User: The target is a helix-turn-helix transcriptional regulator from a Candidatus Woesearchaeota archaeon.

Target sequence: MARRGRPTYSKVRQNVIEILHFQGEAYGYQIYKAYKELFPAVTLRVIYYHLSKGKQLGEFEVCEVKKTKGEYSWGGEAEKIFYKLGPKAKPRVDETVRAYFEKQGKSPPATQ

Starting minibinder: GIYIFLDRAVFDELAKADPDAAQRILRTAEERNAEDGEGDEDLFVVEFPIKPGNPKPPADNPGLDIIIRSPEQAIRFMRSQ

Predicted complex (target, then binder):
Amino acid sequence: MARRGRPTYSKVRQNVIEILHFQGEAYGYQIYKAYKELFPAVTLRVIYYHLSKGKQLGEFEVCEVKKTKGEYSWGGEAEKIFYKLGPKAKPRVDETVRAYFEKQGKSPPATQ
Amino acid sequence: GIYIFLDRAVFDELAKADPDAAQRILRTAEERNAEDGEGDEDLFVVEFPIKPGNPKPPADNPGLDIIIRSPEQAIRFMRSQ
């Protein structure tokens, strides 16, 4: 049954929120790699879509853009775009995601 | 592949400046939205193959992502495809 009011929830985007909560800052391919290990697979395009949508909604912010130098056919540079959680994100602090990042040696500070 | 991002505002400016390029982006986005089940009318996230002759993407970022910030940037990209 559809939500009433302003239904902007996405399970996939909530999963990305969880990943960024523990990773801190990450670029899209990093998020995609973690996503595939934690959740039913989606395409990299779907990850990029939700990063853009979440940025529009205030759930993510771009914190850094690193440019990759090269002579690409479209006129120069590619970008590596780093995201972090934005002020509208509501992480659940998912325990499965926590365990994944603890195995990787990453944990966010406890919040009160 | 190469993943380009543009919002509705940039897309609308592109459609005025180069309607054929805008239609190619729209058609590709609609096909991928239907395939993936994810998308909306305000955001375009489109994947293109990396053509031969381009530099190899970095090993840690094989899915290059490009935020298209202007219609001129979009036109330049689409002409390279």

Every structure and effect on binding here is computed, reflecting a prediction model's view of the interface rather than a measurement.

Binder Val45, in the second strand, rests against target Tyr48 and Tyr49 and makes a backbone hydrogen bond with target Arg45. Is the Val45Leu variant predicted to improve on the start?

Model: No, it is a predicted step backward, so Val45 stays. The variant cannot be placed reliably on the target, leaving its contacts unknown. Valine's compact, beta-branched shape may suit this strand better than the longer leucine.

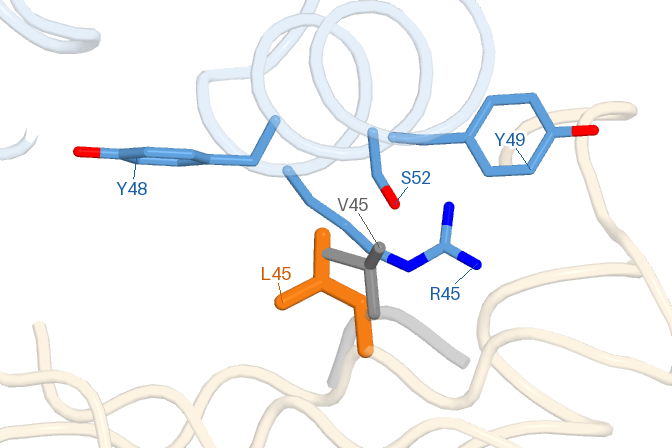
Val45Leu, with the old side chain in gray, the new one in orange, and target Arg45, Tyr48, Tyr49 and Ser52 in blue. Here and below, any dashes link polar atoms that lie close in one sampled model; the text goes by what most predictions agree on, which may be fewer bonds.

User: Binder Asp65, in the third strand, touches target Tyr48. Compared with the start, does Asp65Glu improve binding?

Model: Yes, predicted binding improves greatly, making this the best design so far. Glu65 keeps the Tyr48 contact, reaches target Ile81 and forms a backbone-to-backbone hydrogen bond with target Glu79. Binder Ile67 and Asp36 also gain hydrogen bonds, to target Glu79 and Thr43 respectively. Aspartate is a poor strand former, so replacing it may help this strand pair with the target's.

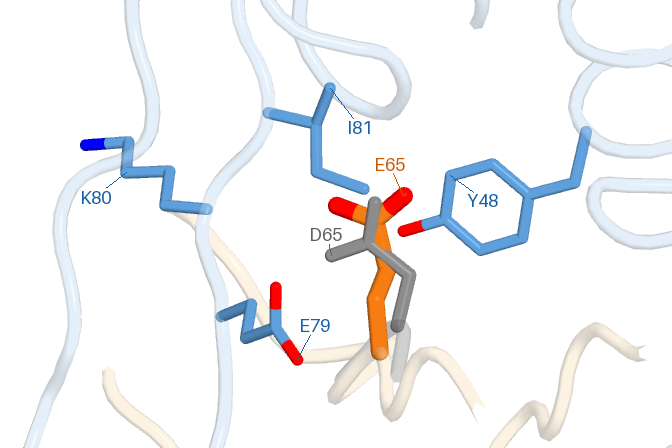
Asp65Glu beside target Tyr48, Glu79, Lys80 and Ile81.

User: Would Glu65Gln, which removes the charge next to target Tyr48, Glu79 and Ile81, bind less well than the best design so far?

Model: No, it is expected to bind about as well, and Glu65 stays. Glutamine loses the Ile81 contact but still touches Tyr48 and pairs with the Glu79 backbone, which suggests the negative charge is dispensable.

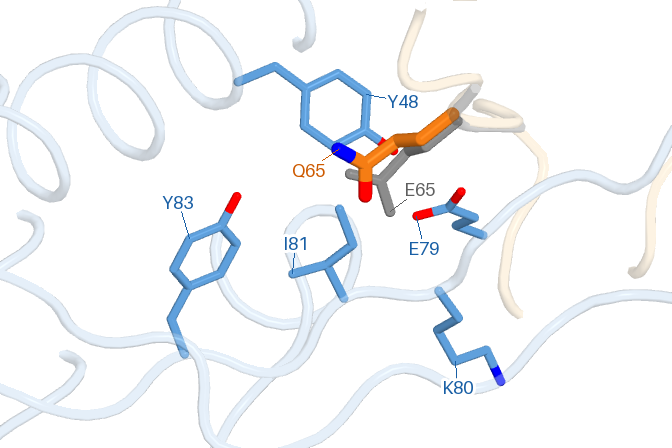
Glu65Gln beside target Tyr48, Glu79 and Ile81.

User: Binder Leu43, in the second strand, lies against Tyr49, Ser52 and Lys53 on a target helix. Is Leu43Ile predicted to be an improvement?

Model: No, the two are roughly equal in the predictions, so Leu43 remains. Isoleucine touches the same residues plus target Gln56. This surface seems to accept either hydrophobic shape.

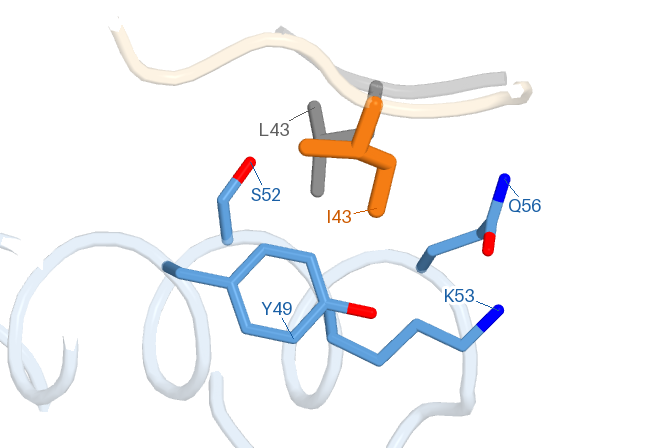
Leu43Ile with target Tyr49, Ser52, Lys53 and Gln56.

User: Binder Phe77, in the third helix, meets Trp74 on a target loop. Does Phe77Tyr improve binding over the best design so far?

Model: No, predicted binding declines sharply, and Phe77 is kept. Tyrosine still meets Trp74, but although some contacts appear elsewhere, binder Asn54 loses its hydrogen bonds to target Ser73 and binder Phe5 leaves target Ser52. The added hydroxyl may fit poorly in a hydrophobic spot and shift the surrounding packing.

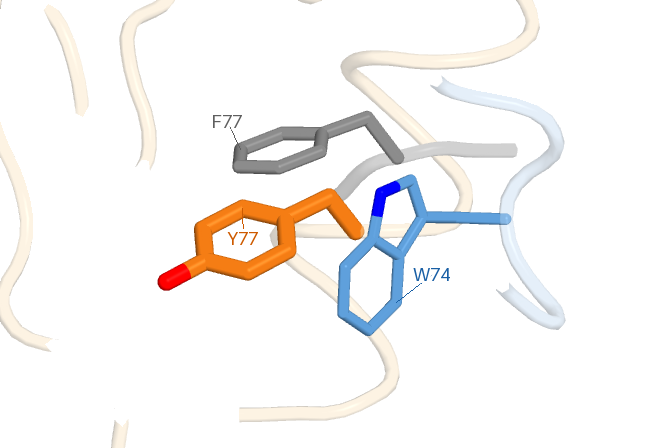
Phe77Tyr next to target Trp74.

User: Binder Arg32, in the second helix, only grazes target Arg45. Would the Arg32Gln variant bind less well?

Model: No, it is predicted to bind better and becomes the best design so far. Gln32 settles against target Arg45 and makes two hydrogen bonds with it, one involving backbone. A neutral amide can probably approach where a second positive charge is repelled.

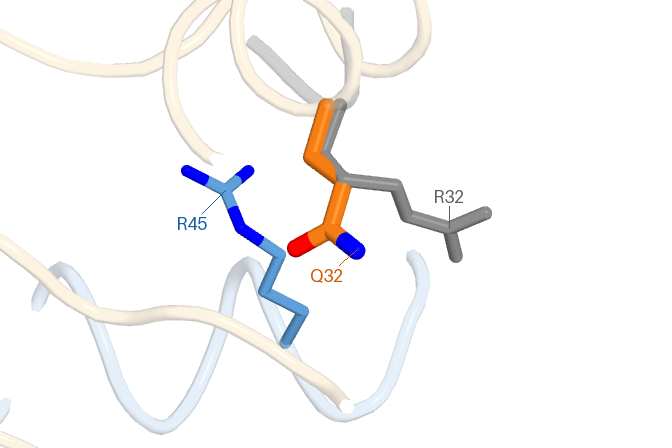
Arg32Gln next to target Arg45.

User: Binder Glu65 now touches target Tyr48 and Ile81 and bonds to the backbones of Glu79 and Ile81. Is Glu65Ser predicted to be an improvement?

Model: No, it is computed to be roughly equal, so Glu65 stays. Serine retains only the backbone pairing with Glu79, while binder Asp60 and Asn61 gain contacts with target Lys80. The pairing may matter more than side-chain length, though the new contacts could also compensate.

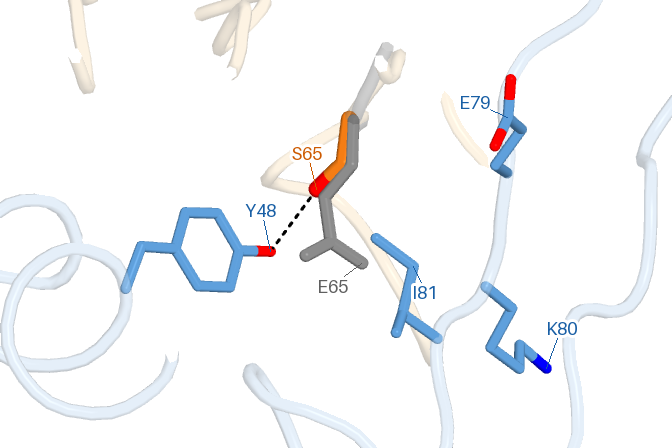
Glu65Ser with target Tyr48, Glu79, Lys80 and Ile81.

User: Binder Pro62, in the loop before the third strand, sits against target Tyr29. Does the Pro62Asp replacement improve binding?

Model: No, modelled binding declines, and Pro62 remains. Aspartate also touches Tyr29, so the contacts do not explain the drop. Proline may stiffen the loop and offer the aromatic ring a better nonpolar surface.

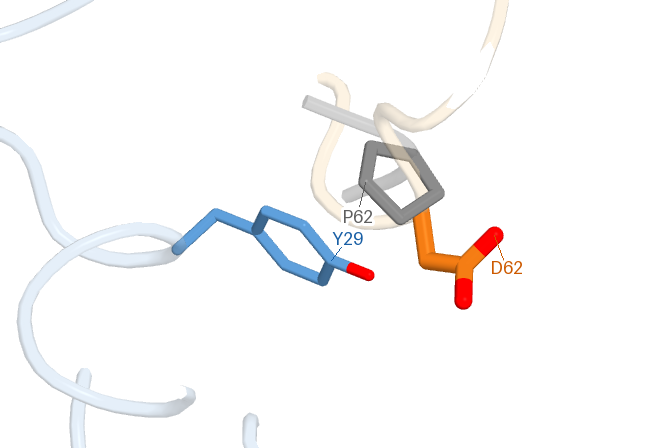
Pro62Asp beside target Tyr29.

User: With Gln32 in place, binder Glu65 contacts target Tyr48, Glu79 and Ile81. Would Glu65Gln bind less well in this background?

Model: No, it is again predicted to bind about as well, and Glu65 is retained. Glutamine keeps Tyr48 and the Glu79 backbone bond but gives up Ile81, while binder Asp60 gains a salt bridge to target Lys80. Charge at position 65 again looks unimportant.

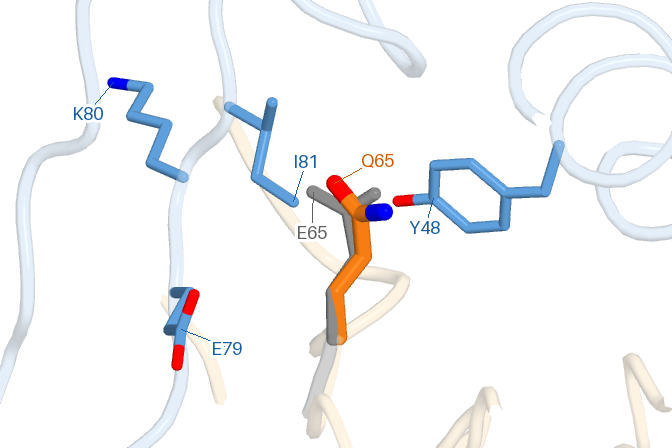
Glu65Gln with target Tyr48, Glu79, Lys80 and Ile81.

User: Binder Ile67, in the third strand, leans on target Glu79 and Ile81, with a backbone hydrogen bond to Glu79. Is Ile67Ala predicted to improve on the best design so far?

Model: No, the prediction is roughly level, and Ile67 stays. Alanine hardly reaches Glu79 and loses Ile81, so those contacts probably contribute little.

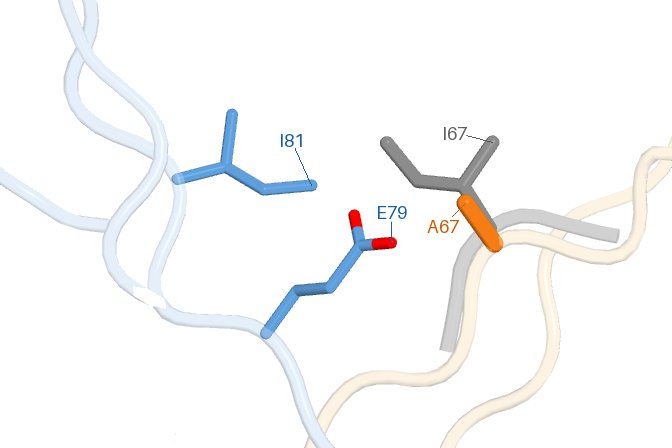
Ile67Ala beside target Glu79 and Ile81.

User: Asp40, in a binder loop, touches and hydrogen bonds to target Tyr49 and forms a salt bridge with target Lys53. Does Asp40Ser improve binding?

Model: No, predicted binding is on a par, so Asp40 remains. Serine still touches Tyr49 but loses both polar interactions. New hydrogen bonds from binder Gly39 to Tyr49 and from binder Asp42 to target Gln56 may offset the loss.

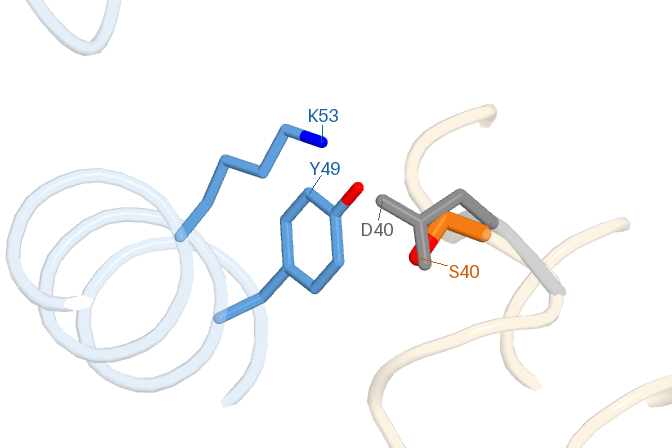
Asp40Ser with target Tyr49 and Lys53.

User: Binder Ile66, in the third strand, contacts target Trp74. Would Ile66Val bind less well than the best design so far?

Model: No, it is expected to bind better, and Val66 is carried forward. Valine keeps the Trp74 contact with one carbon fewer. Binder Arg69 is no longer close to the like-charged target Lys67, although binder Ile67 loses its backbone bond to target Glu79. Reduced repulsion or an easier fit could account for the gain, but the contacts leave this open.

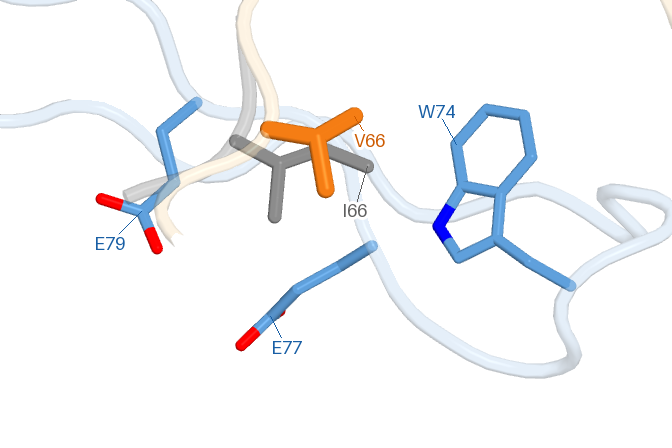
Ile66Val with target Trp74, Glu77 and Glu79.

User: Returning to binder Pro62, which rests on target Tyr29, is Pro62Leu predicted to be an improvement?

Model: No, it is a large predicted step backward, and Pro62 stays. Leucine still meets Tyr29, but despite added packing elsewhere, binder Asp60 and Asn61 lose contacts with target Tyr27, and binder Asn54 loses its bond to the backbone of target Ser73. Since a charged and a hydrophobic replacement both fare worse, proline's constraint on the loop is probably what counts.

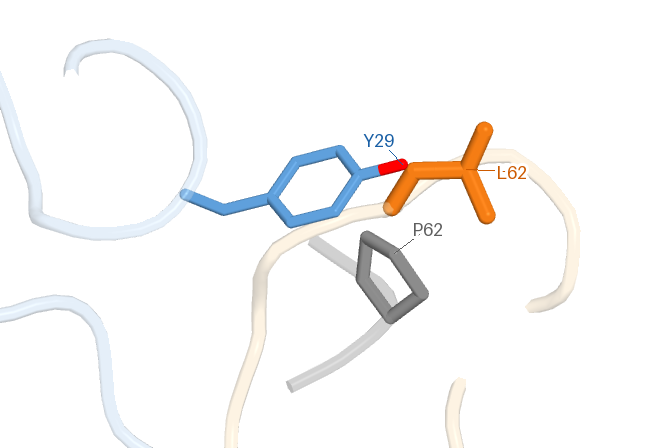
Pro62Leu beside target Tyr29, with the old binder laid onto the new pose.

User: Gly39, in a binder loop, just brushes target Tyr49. Does Gly39Val improve binding?

Model: No, computed binding is on a par, so Gly39 is kept. Valine also makes only glancing contact, while packing is both gained and lost elsewhere. A side chain here seems to find little to grip.

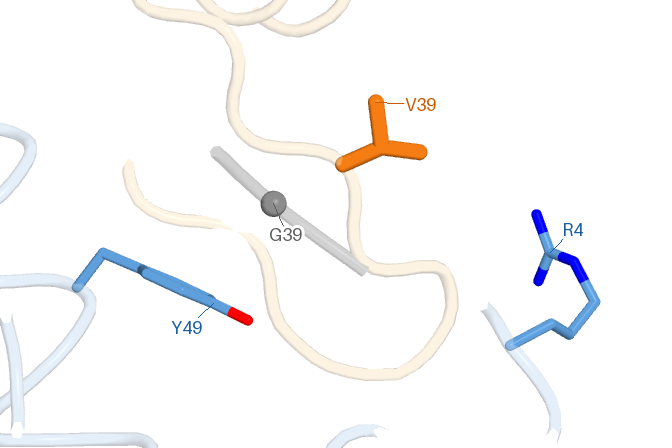
Gly39Val with target Arg4 and Tyr49.

User: Binder Ile67 still lies against target Glu79 and Ile81. Would Ile67Tyr bind less well?

Model: No, it is predicted to bind about as well, and Ile67 remains. Tyrosine touches the same pair, with some contacts traded nearby. With alanine also tolerated, size appears to matter little here.

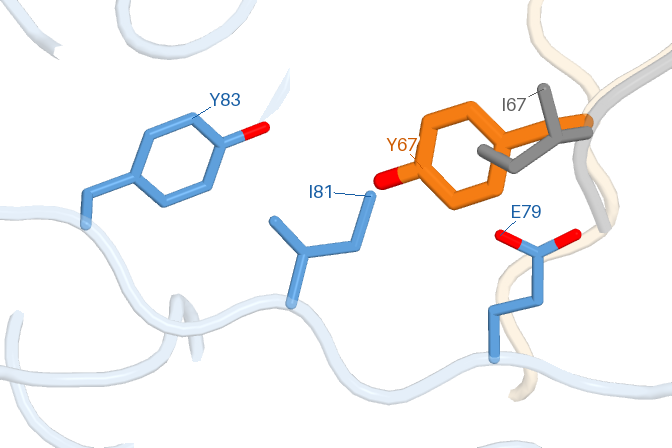
Ile67Tyr beside target Glu79, Ile81 and Tyr83.

User: Binder Val45 retains its contacts with target Tyr48 and Tyr49 and its backbone bond with target Arg45. Is Val45Arg predicted to be an improvement?

Model: No, predicted binding is far worse, so Val45 stays. The new arginine touches Tyr48 and hydrogen bonds to target Ser52, but loses Tyr49 and the backbone bond. Target Arg45 gains salt bridges with binder Glu35 and Glu47 while losing hydrogen bonds with binder Gln32 and Asn33. Together with the leucine result, this suggests that larger side chains disrupt a close fit, which extra salt bridges do not rescue.

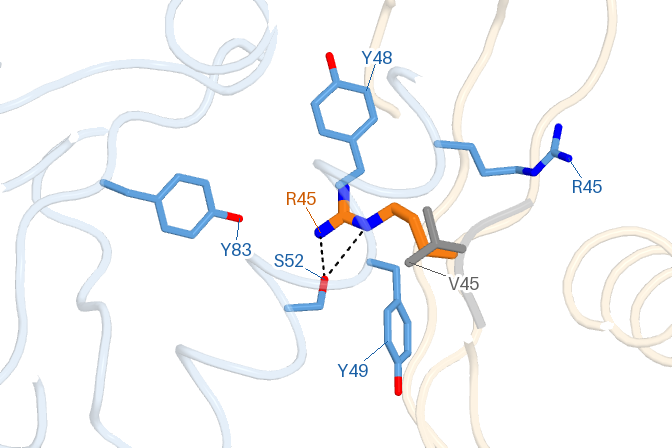
Binder Val45Arg with target Arg45, Tyr48, Tyr49 and Ser52.

User: Binder Arg76, in the third helix, scarcely reaches target Trp74. Does Arg76Trp improve binding?

Model: No, modelled binding is comparable, and Arg76 is kept. The new tryptophan also only skims Trp74, so it is probably poorly placed for the rings to stack.

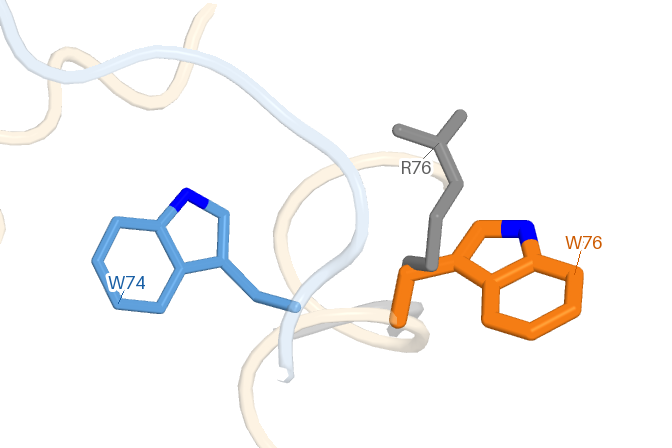
Arg76Trp next to target Trp74.

User: Asp60, in a binder loop, makes a backbone hydrogen bond with target Tyr27. Would Asp60Ile bind less well than the best design so far?

Model: Yes, it is predicted to bind much less well, so Asp60 remains. Isoleucine finds no lasting contact with the target. Despite some gains elsewhere, hydrogen bonds disappear between binder Asn54 and target Ser73 and between binder Gly63 and target Tyr48. Aspartate often suits turns, and may support a loop shape that the branched, hydrophobic isoleucine disturbs.

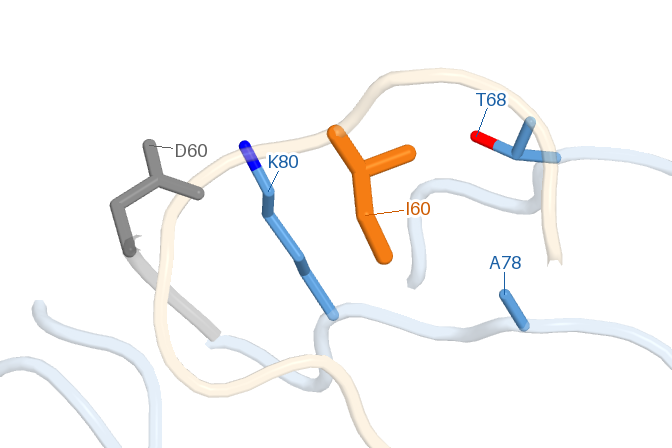
Asp60Ile with target Thr68, Ala78 and Lys80, the old binder laid onto the new pose.

User: Which design is best overall?

Model: It is the one carrying Asp65Glu, Arg32Gln and Ile66Val. It is predicted to bind far better than the start, and its interface is modelled with confidence.

Final sequence: GIYIFLDRAVFDELAKADPDAAQRILRTAEEQNAEDGEGDEDLFVVEFPIKPGNPKPPADNPGLEVIIRSPEQAIRFMRSQ

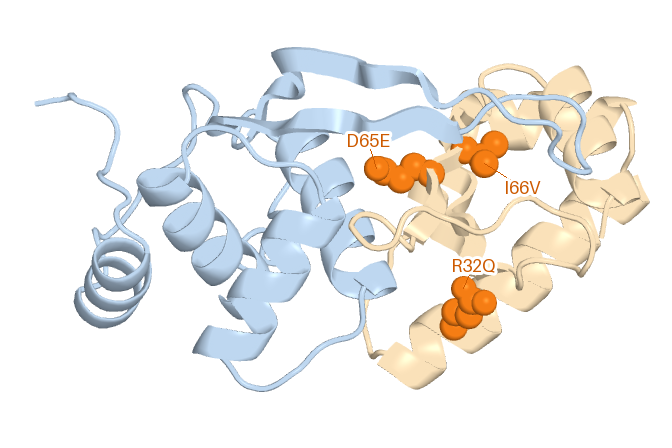
The whole final complex, with the target pale blue, the binder pale orange and the side chains that differ from the start as orange spheres.

User: What does this target want from a binder?

Model: Along the target helix bearing Arg45, Tyr48 and Tyr49, the predictions favor a compact valine at binder position 45 and neutral or acidic partners for the target's arginine, supplied by Gln32, Asn33 and Asp36. At target Glu79 they favor backbone pairing through binder position 65, where glutamate far outdoes aspartate, and glutamine or serine does about as well as glutamate.

Around target Trp74, they favor the nonpolar binder residues Val66 and Phe77. Binder Asp60 and Pro62 appear to hold their loop against target Tyr27 and Tyr29. Hydrogen bonding from binder Asn54 to target Ser73 also looks worth preserving, since it is reduced in several of the poorest variants, although no variant isolates it.

Binder positions 39, 40, 43, 67 and 76 tolerate the replacements tried, with no predicted gain. The predictions argue against larger side chains at 45, arginine at 32, aspartate at 65, tyrosine at 77, isoleucine at 60, and trading Pro62 for aspartate or leucine.